Side-chain changes in a nanobody against ScpB

Our target was the SMC-Scp complex subunit ScpB: MNEDHLARVQAIAEAALLAAGKPLSLEQLRELFVEDERPSRQVMEHVLVQLDKACEGRGFELKKVASGYRLQVREELAPWVGRLFEEKPQRYSRALLETLALIAYRQPITRGEIEDIRGVTVSSNIIRTLLEREWVRVVGHRDVPGRPAMYATTRQFLDYFNLTGLDELPPLSEVRDLEEIGREIERNIQGEIQFESSQNDSSDDPGQPGDNQAAESEQTLH

Our starting binder was this nanobody: QVQLVETGGGLVQPGGSLRLSCTASGFSVKYFWMNWVRQAPGKGLEWLSGIVGYTGETYYVDSVKGRFTISRDNAKNTLYLQMNSLQPDDTAVYFCARSRVVALGDIDDMDYWGQGTQVTVSS

Predicted complex (target, then binder):
């Protein structure tokens, strides 16, 4: 394994990440090569470190998220690049963000359990929105009368908010209440550079060929 | 460097008990969906139990409920599986595995696996 080979693997990986418009896992990057040419996991990891270094000083970066790696616009440049998109950012209701926060920290959790913690009924529109966004999914049913669905966050939730795992969310306070939890989740969600309203809103993605940018083409199709 | 190392396997008679340990390095077990999975000879992988990251809530496949107990020691960064009332069909290689998402009974989301520890139940 020499530097010319590594440079070629790096160029192929870079091109794939640029073209895919979505995160690619380490294994997906390896599978671009026929078996005789397939880099080992260790080689591909090395190549990705070198690719990340090659992005220093440029307008984009290599970002690891839960589903793998993607190229994306650097967070500090989002205010300028975000102006390319006509759609205004969608502001999610406080109730939706608090519900999402409870699911993220208390998963797997049922609607009834969420309602018990929040002290109010959770609208079916909130649950439907979280499911349609694929930020949340049903992962099972609680063994109680009614067999209610249990919800958990998804890889799409982690990818959308630039997370590799839930350990990157603010740690839970020992003194916990809905307002404190909601504020912590809200800061992470509302502060992400992802053009939440300009990219991957389910209403905007179908039939919008110009929406695919290599660094930010996280799709909401799932 | 994420690493999971299982210990505590061995030979035990039917009705006996074993306690498996999984020591983690490179991450904190308290933030992840941590799991025990087994593979009996000639069979596929079977999810047995999981413990949810921050909350510590535990889940089990029906066939081991009441016999197996998952637990963890966050200070030692170690996951445990207490196995009681072992029977010959519990003979398998036992793996500990990590996931970033909760997936009850689904092993496709596991991103790191230990090498496994052999458990043999025979008279």
């Amino acid at each position: 394994m020499n530097e010319d080979h590594l440079a070629r693997v790096q160029a192929i990986a870079e091109a794939a990440l640029l073209a895919a418009g979505k995160p690619l896992s380490l294994e997906q990057l390896r599978e671009l090569f026929v078996e005789d040419e397939r880099p080992s996991r260790q080689v591909m990891e090395h190549v990705l470190v070198q690719l990340d270094k090659a992005c220093e000083g440029r307008g984009f970066e290599l970002k690891k998220v839960a589903s793998g790696y993607r190229l994306q616009v650097r967070e500090e440049l989002a205010p300028w690049v975000g102006r390319l998109f006509e759609e205004k950012p969608q502001r999610y209701s406080r109730a939706l963000l608090e519900t999402l926060a409870l699911i993220a920290y208390r998963q797997p959790i049922t609607r009834g359990e969420i309602e018990d913690i929040r002290g109010v009924t959770v609208s079916s529109n909130i649950i439907r929105t979280l499911l349609e966004r694929e930020w949340v999914r049903v992962v099972g049913h609680r063994d109680v009368p009614g067999r209610p669905a249990m919800y958990a966050t998804t890889r799409q939730f982690l990818d959308y908010f630039n997370l590799t795992g839930l350990d990157e969310l603010p740690p839970l306070s020992e003194v916990r209440d809905l307002e404190e939890i909601g504020r912590e989740i809200e800061r992470n969600i509302q502060g992400e550079i992802q053009f939440e309203s300009s990219q991957n809103d389910s209403s905007d993605d179908p039939g919008q060929p110009g929406d695919n940018q290599a660094a930010e083409s996280e799709q909401t199709l799932h | 460097q994420v690493q999971l190392v299982e210990t505590g396997g061995g030979l035990v008679q039917p009705g006996g008990s074993l306690r498996l340990s999984c020591t983690a390095s490179g991450f904190s077990v308290k933030y992840f969906w941590m799991n025990w999975v087994r593979q009996a000879p000639g069979k596929g992988l079977e999810w047995l139990s999981g413990i949810v990251g921050y909350t510590g809530e535990t889940y089990y496949v029906d066939s081991v409920k009441g016999r197996f107990t998952i637990s963890r020691d966050n200070a030692k960064n170690t996951l445990y599986l207490q196995m009681n009332s072992l029977q010959p069909d519990d003979t398998a290689v036992y793996f500990c595995a990590r996931s970033r998402v909760v997936a009850l009974g689904d092993i496709d989301d596991m991103d790191y696996w230990g090498q496994g520890t052999q458990v043999t139940v025979s008279s």

The site included ScpB's loop at Gln107 and Pro108, strands carrying Arg137, Val139 and Ala152, and a region around Ala66, Arg155, Leu158 and Asp167. All three of the nanobody's binding loops, CDR1 to CDR3, reached it. Numbering is sequential along each chain and follows no antibody scheme, and every change was made in the binder. All structures and effects on binding were computed, and none was measured.

Variant 1. We began with Phe32Asn and Val101Ala. Phe32 in CDR1 had rested against target Asp167, and Val101 in CDR3 against target Thr154 and Arg155. Should both changes be made, the prediction ran, recognition would deteriorate. No reliable pose emerged, so lost packing was only a plausible explanation. We kept the starting design.

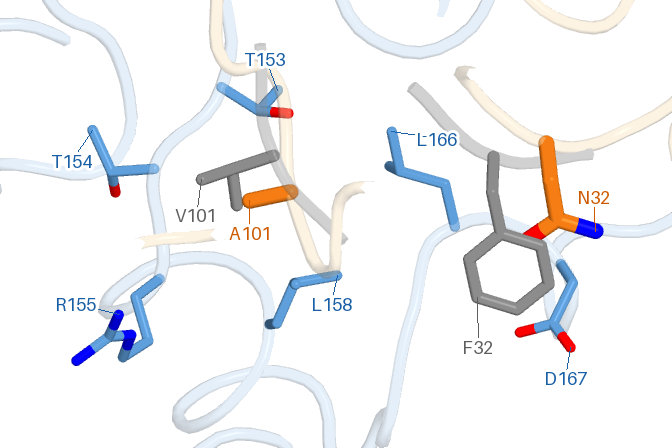
Val101Ala and Phe32Asn near target Thr154, Arg155 and Asp167, with old side chains gray, new ones orange and target residues blue. In every panel, a dashed line is a polar contact in that particular model; the text follows the consensus of the predictions, so the two can differ.

Variant 2. Here we examined Tyr31Ala and Val102Trp. Tyr31 in CDR1 had touched target Asp167. Val102 in CDR3 had nestled among target Gln107, Pro108 and Ala152, its backbone hydrogen-bonded to Arg137. Predicted binding was greatly diminished relative to the start, and the nanobody could not be placed with confidence. Tryptophan may have been too bulky, though losing the tyrosine could also have mattered.

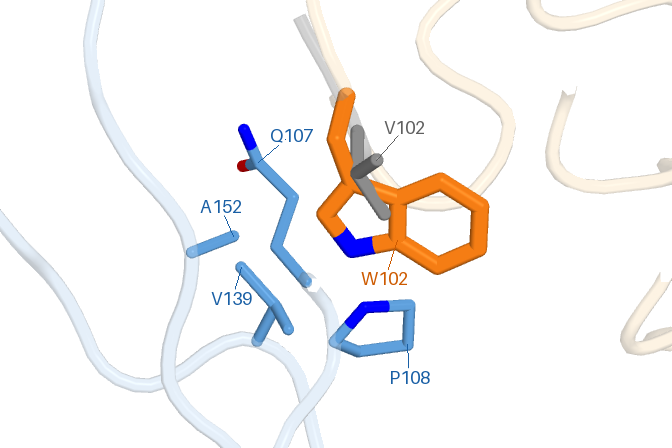
Val102Trp beside target Gln107, Pro108, Val139 and Ala152.

Variant 3. Arg100His and Ala103Asp both lay in CDR3. Arg100 had contacted target Ala66, Leu158 and Gly165 and hydrogen-bonded to the Thr164 backbone, while Ala103 had grazed target Arg137. The takeaway was that computed binding deteriorated sharply, so the start stayed. Histidine lacks arginine's reach, but without a trustworthy pose the cause remained open.

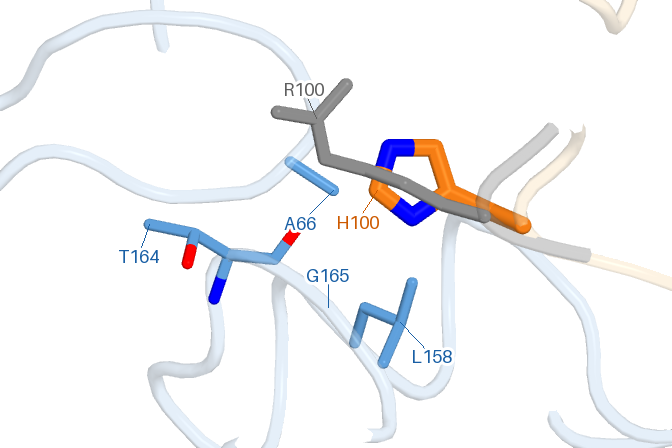
Arg100His among target Ala66, Leu158, Thr164 and Gly165.

Variant 4. In CDR2, Val52Thr and Tyr54Arg replaced residues that had leaned on target Pro108 and Leu172, respectively. The predicted consequence was strengthened binding, and this became the best design so far. Thr52 stayed against target Pro108, while Arg54 lay along target Tyr105 and hydrogen-bonded to the Leu166 backbone. Binder Thr55 and Arg100 also gained bonds to the target backbone, at Gln107 and Ala66. Arginine's long, hydrogen-donating side chain suits exposed backbone carbonyls, which may have helped, although neither change was tested alone.

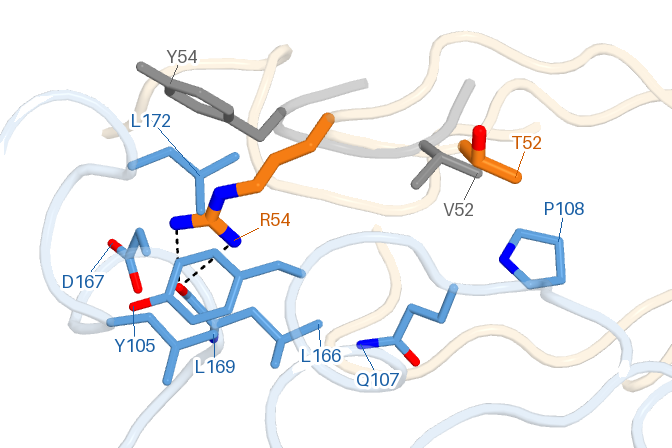
Tyr54Arg and Val52Thr with target Tyr105, Pro108, Leu166 and Leu172.

Variant 5. Onto that design came Arg54Ile and Arg100Glu, replacing the arginines bonded to the target backbone at Leu166 and Ala66. For this variant, modelled binding deteriorated, and neither change was kept. Ile54 still touched target Tyr105 but lacked the hydrogen bond. Glu100 formed a salt bridge with target Arg155, which apparently did not make up for the losses.

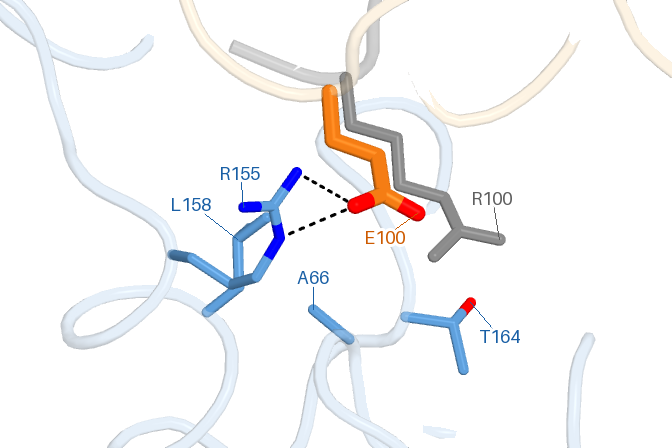
Arg100Glu near target Ala66, Arg155, Leu158 and Thr164.

Variant 6. Next were Phe32Tyr in CDR1 and Leu104Pro and Asp109Glu in CDR3. Phe32 had rested on target Asp167, Leu104 had brushed target Val139 and Met150, and Asp109 had formed salt bridges with target Arg137 and Arg155. With these changes made, recognition was expected to improve, and all three entered the best design so far. Tyr32 hydrogen-bonded to target Asp167 and touched Gly165, Pro104 settled on target Val139, and Glu109 kept the bridge to target Arg155. Binder Thr55, Arg100 and Val102 lost hydrogen bonds, however. The tyrosine hydroxyl, a stiffer CDR3 or the longer acid could each have offset that cost.

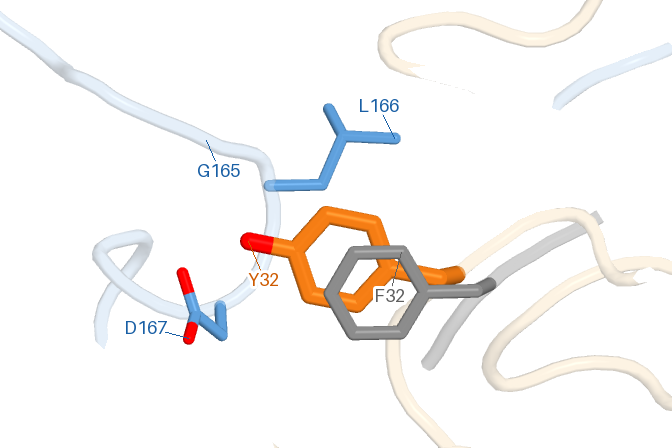
Phe32Tyr beside target Gly165, Leu166 and Asp167.

Variant 7. Here we examined Tyr32Gly and Asp108Asn. Tyr32 had engaged target Gly165 and Asp167, whereas binder Asp108 in CDR3 had no lasting partner. Predicted binding was diminished, and the pair was dropped. Neither new residue held a contact with ScpB, and the nanobody shifted on the site. Losing the ring and its hydrogen bond seemed the likelier cause.

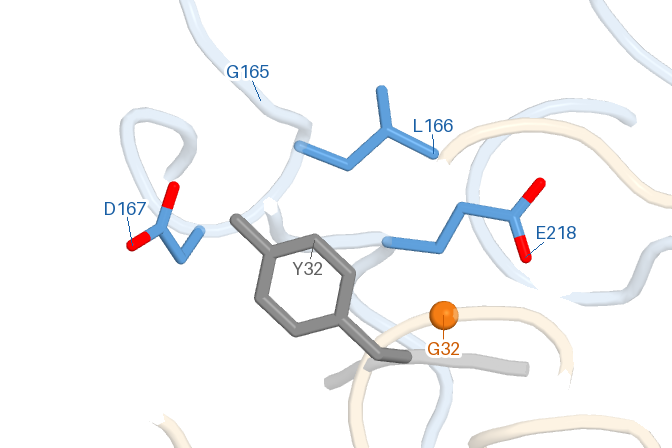
Tyr32Gly with target Gly165, Leu166 and Asp167.

Variant 8. Arg100Leu came with Asp108His. By now binder Arg100 lay against target Arg155, positive charge beside positive charge, and Asp108 still had no regular contact. The takeaway was that computed binding improved, giving a new best design so far. Leu100 tucked against target Ala66 and Leu158, while His108 remained unengaged. In CDR2, Thr55 regained its bond to target Gln107, Glu57 reached target Pro108, and Tyr59 met target Met150 but lost its bond to Arg142. Leucine plausibly relieved the repulsion and suited its nonpolar neighbours, though a contribution from histidine could not be excluded.

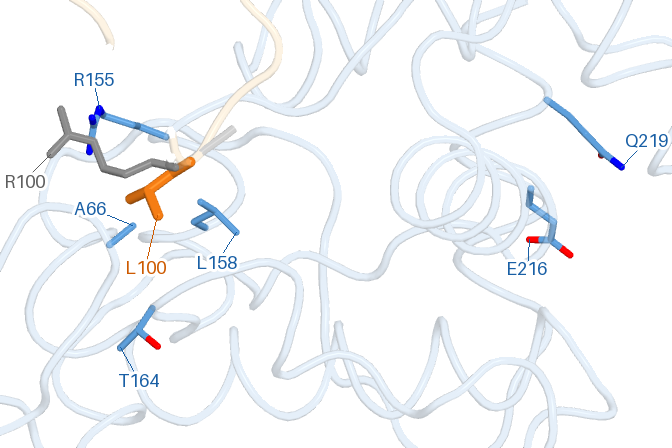
Arg100Leu among target Ala66, Arg155, Leu158 and Thr164.

Variant 9. We then tried Tyr32Ala, Leu100Phe and Glu109Tyr. The old residues had, in turn, bonded to target Asp167, sat against target Ala66 and Leu158, and paired with target Arg155. For this variant, predicted binding fell far below that of the best design so far. Ala32 lost contact, Phe100 touched target Ala66 and Arg155, and Tyr109 only skimmed target Arg137 and Arg155. Binder Arg98 gained a salt bridge to target Asp167, but the lost interactions probably outweighed it.

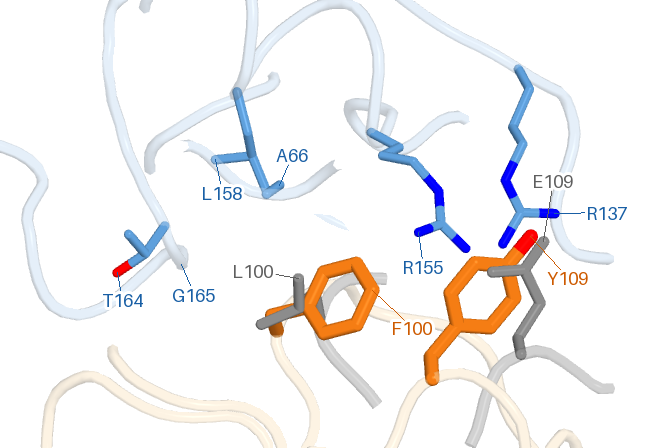
Leu100Phe and Glu109Tyr near target Ala66, Arg137, Arg155 and Leu158.

Variant 10. Tyr32Leu and Tyr59Asp removed a CDR1 ring from target Asp167 and a CDR2 ring from target Pro108 and Met150. Should both be made, the calculation suggested, recognition would deteriorate, so the tyrosines stayed. Leu32 made only glancing contact with target Leu166 and Asp167, and Asp59 found no stable partner. Leucine's side chain cannot hydrogen-bond, and a short acid poorly matches a nonpolar surface, so either could have been responsible.

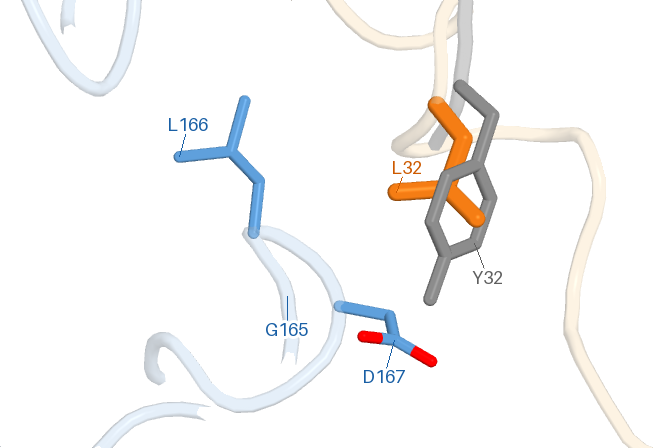
Tyr32Leu beside target Gly165, Leu166 and Asp167.

Variant 11. Here Arg54Ile was examined alongside Val102Tyr. Arg54 had engaged target Tyr105 and Leu166. Val102 had fitted against target Val139 and Ala152, its backbone once more bonded to Arg137. Modelled binding was greatly diminished, and both changes were set aside. Ile54 again retained only the packing on target Tyr105. Tyr102 kept the backbone bond but lay on target Pro108 and Val139, while binder Trp33 gained contacts and Glu57 and Tyr59 lost some. The larger ring may have disturbed the fit, compounding the loss of arginine's hydrogen bond.

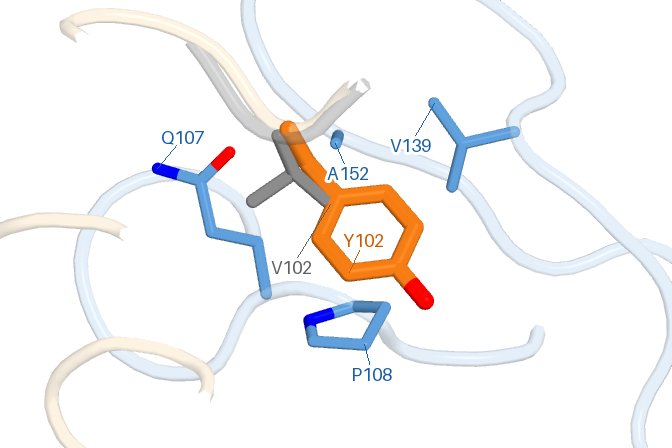
Val102Tyr among target Gln107, Pro108, Val139 and Ala152.

Variant 12. This combined Glu57Gln, Leu100His and Val101Thr. Glu57 had touched target Pro108 and formed a salt bridge with Arg142. Leu100 had covered target Ala66 and Leu158, and Val101 target Thr154 and Arg155. The predicted consequence was much weaker binding, and nothing was carried forward. Gln57 traded the salt bridge for hydrogen bonds, His100 kept only target Leu158, and Thr101 moved to target Thr153. Binder Asp106 gained a bridge to target Arg137, but Val102 lost its packing and backbone bond. Added polarity may have unseated this hydrophobic stretch of CDR3.

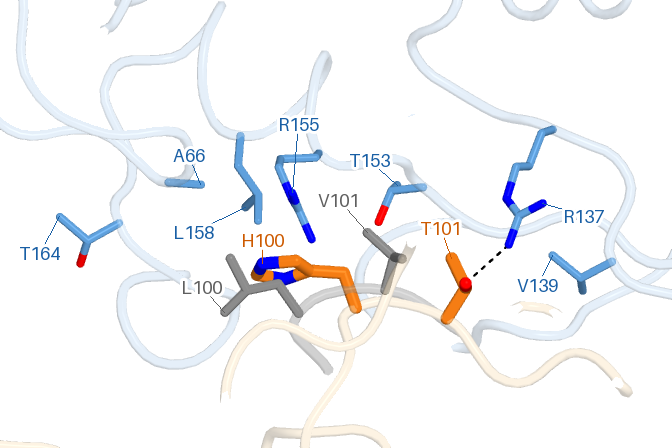
Val101Thr and Leu100His with target Ala66, Thr153, Arg155 and Leu158.

Variant 13. Thr55Ser, Leu100Ser and Ala103Gln came together. Thr55 had touched target Arg106 and bonded to the Gln107 backbone, Leu100 had occupied its nonpolar patch, and Ala103 had grazed target Arg137. For this variant, computed binding deteriorated steeply, leaving the best design so far in place. Ser55 kept the bond without the packing, Ser100 scarcely reached ScpB, and Gln103 hydrogen-bonded to target Arg137. Binder Val102 again lost its packing, suggesting that an added polar bond could not replace close nonpolar contact.

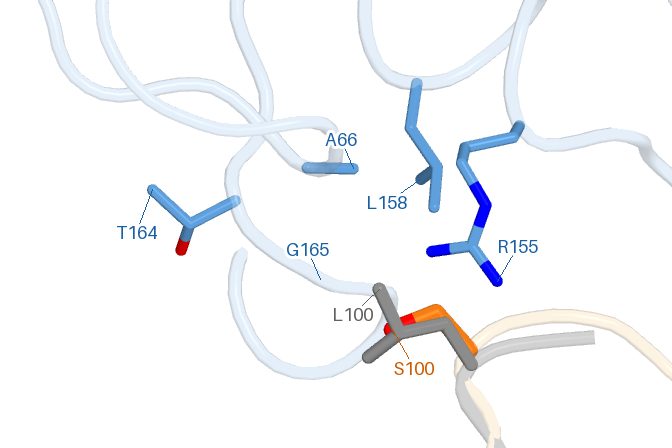
Leu100Ser near target Ala66, Leu158, Thr164 and Gly165.

Variant 14. Thr52His and Glu57Trp were joined by Val102Asp. Thr52 and Glu57 had both touched target Pro108, Glu57 had also paired with target Arg142, and Val102 had engaged target Arg137, Val139 and Ala152. With all three made, recognition was expected to deteriorate severely. There was no dependable pose to explain why, though crowding at target Pro108 and a charge in valine's nonpolar seat were reasonable suspects.

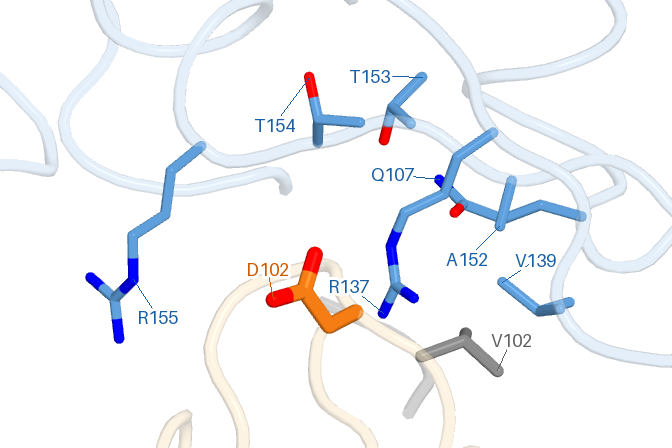
Val102Asp, with the variant laid onto the earlier design's pose, near target Arg137, Val139 and Ala152.

The overall best was therefore variant 8, carrying Phe32Tyr, Val52Thr, Tyr54Arg, Arg100Leu, Leu104Pro, Asp108His and Asp109Glu. Its predicted binding was far better than the start's, with moderate confidence in the modelled interface.

Its sequence was: QVQLVETGGGLVQPGGSLRLSCTASGFSVKYYWMNWVRQAPGKGLEWLSGITGRTGETYYVDSVKGRFTISRDNAKNTLYLQMNSLQPDDTAVYFCARSLVVAPGDIHEMDYWGQGTQVTVSS

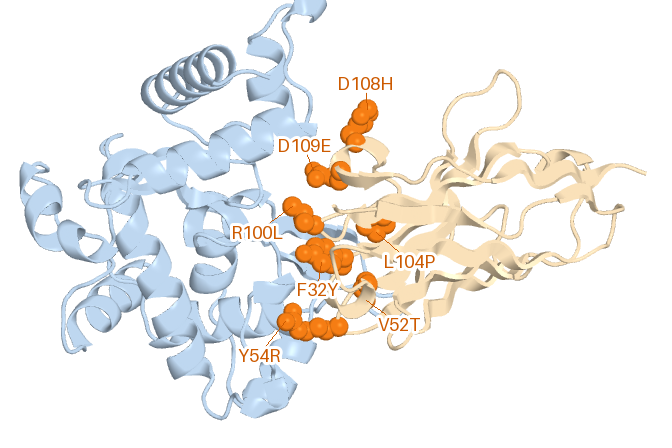
The whole final complex, with ScpB pale blue, the nanobody pale orange and side chains that differ from the start as orange spheres.

So what did ScpB want from a binder? Because changes always came in groups, each position's role remained an inference. In CDR3, the predictions favored modestly sized aliphatic side chains: Leu100 on target Ala66 and Leu158, Val101 on target Thr154 and Arg155, and Val102 on target Val139 and Ala152. Around these, they favored an acid at binder position 109 facing target Arg155, a tyrosine at 32 bonding to target Asp167, and an arginine at 54 reaching the target's Leu166 backbone. The rest of CDR2 gathered around the target's Pro108 loop, with compact threonines at 52 and 55, a ring at 59, and an acid at 57 for target Arg142.

The predictions argued against bulk or charge at binder position 102, polar or charged residues at 100, and smaller or polar ones at 101. They also disfavored variants that gave up the rings at 32 and 59 or the hydrogen bond at 54, even when new contacts appeared elsewhere.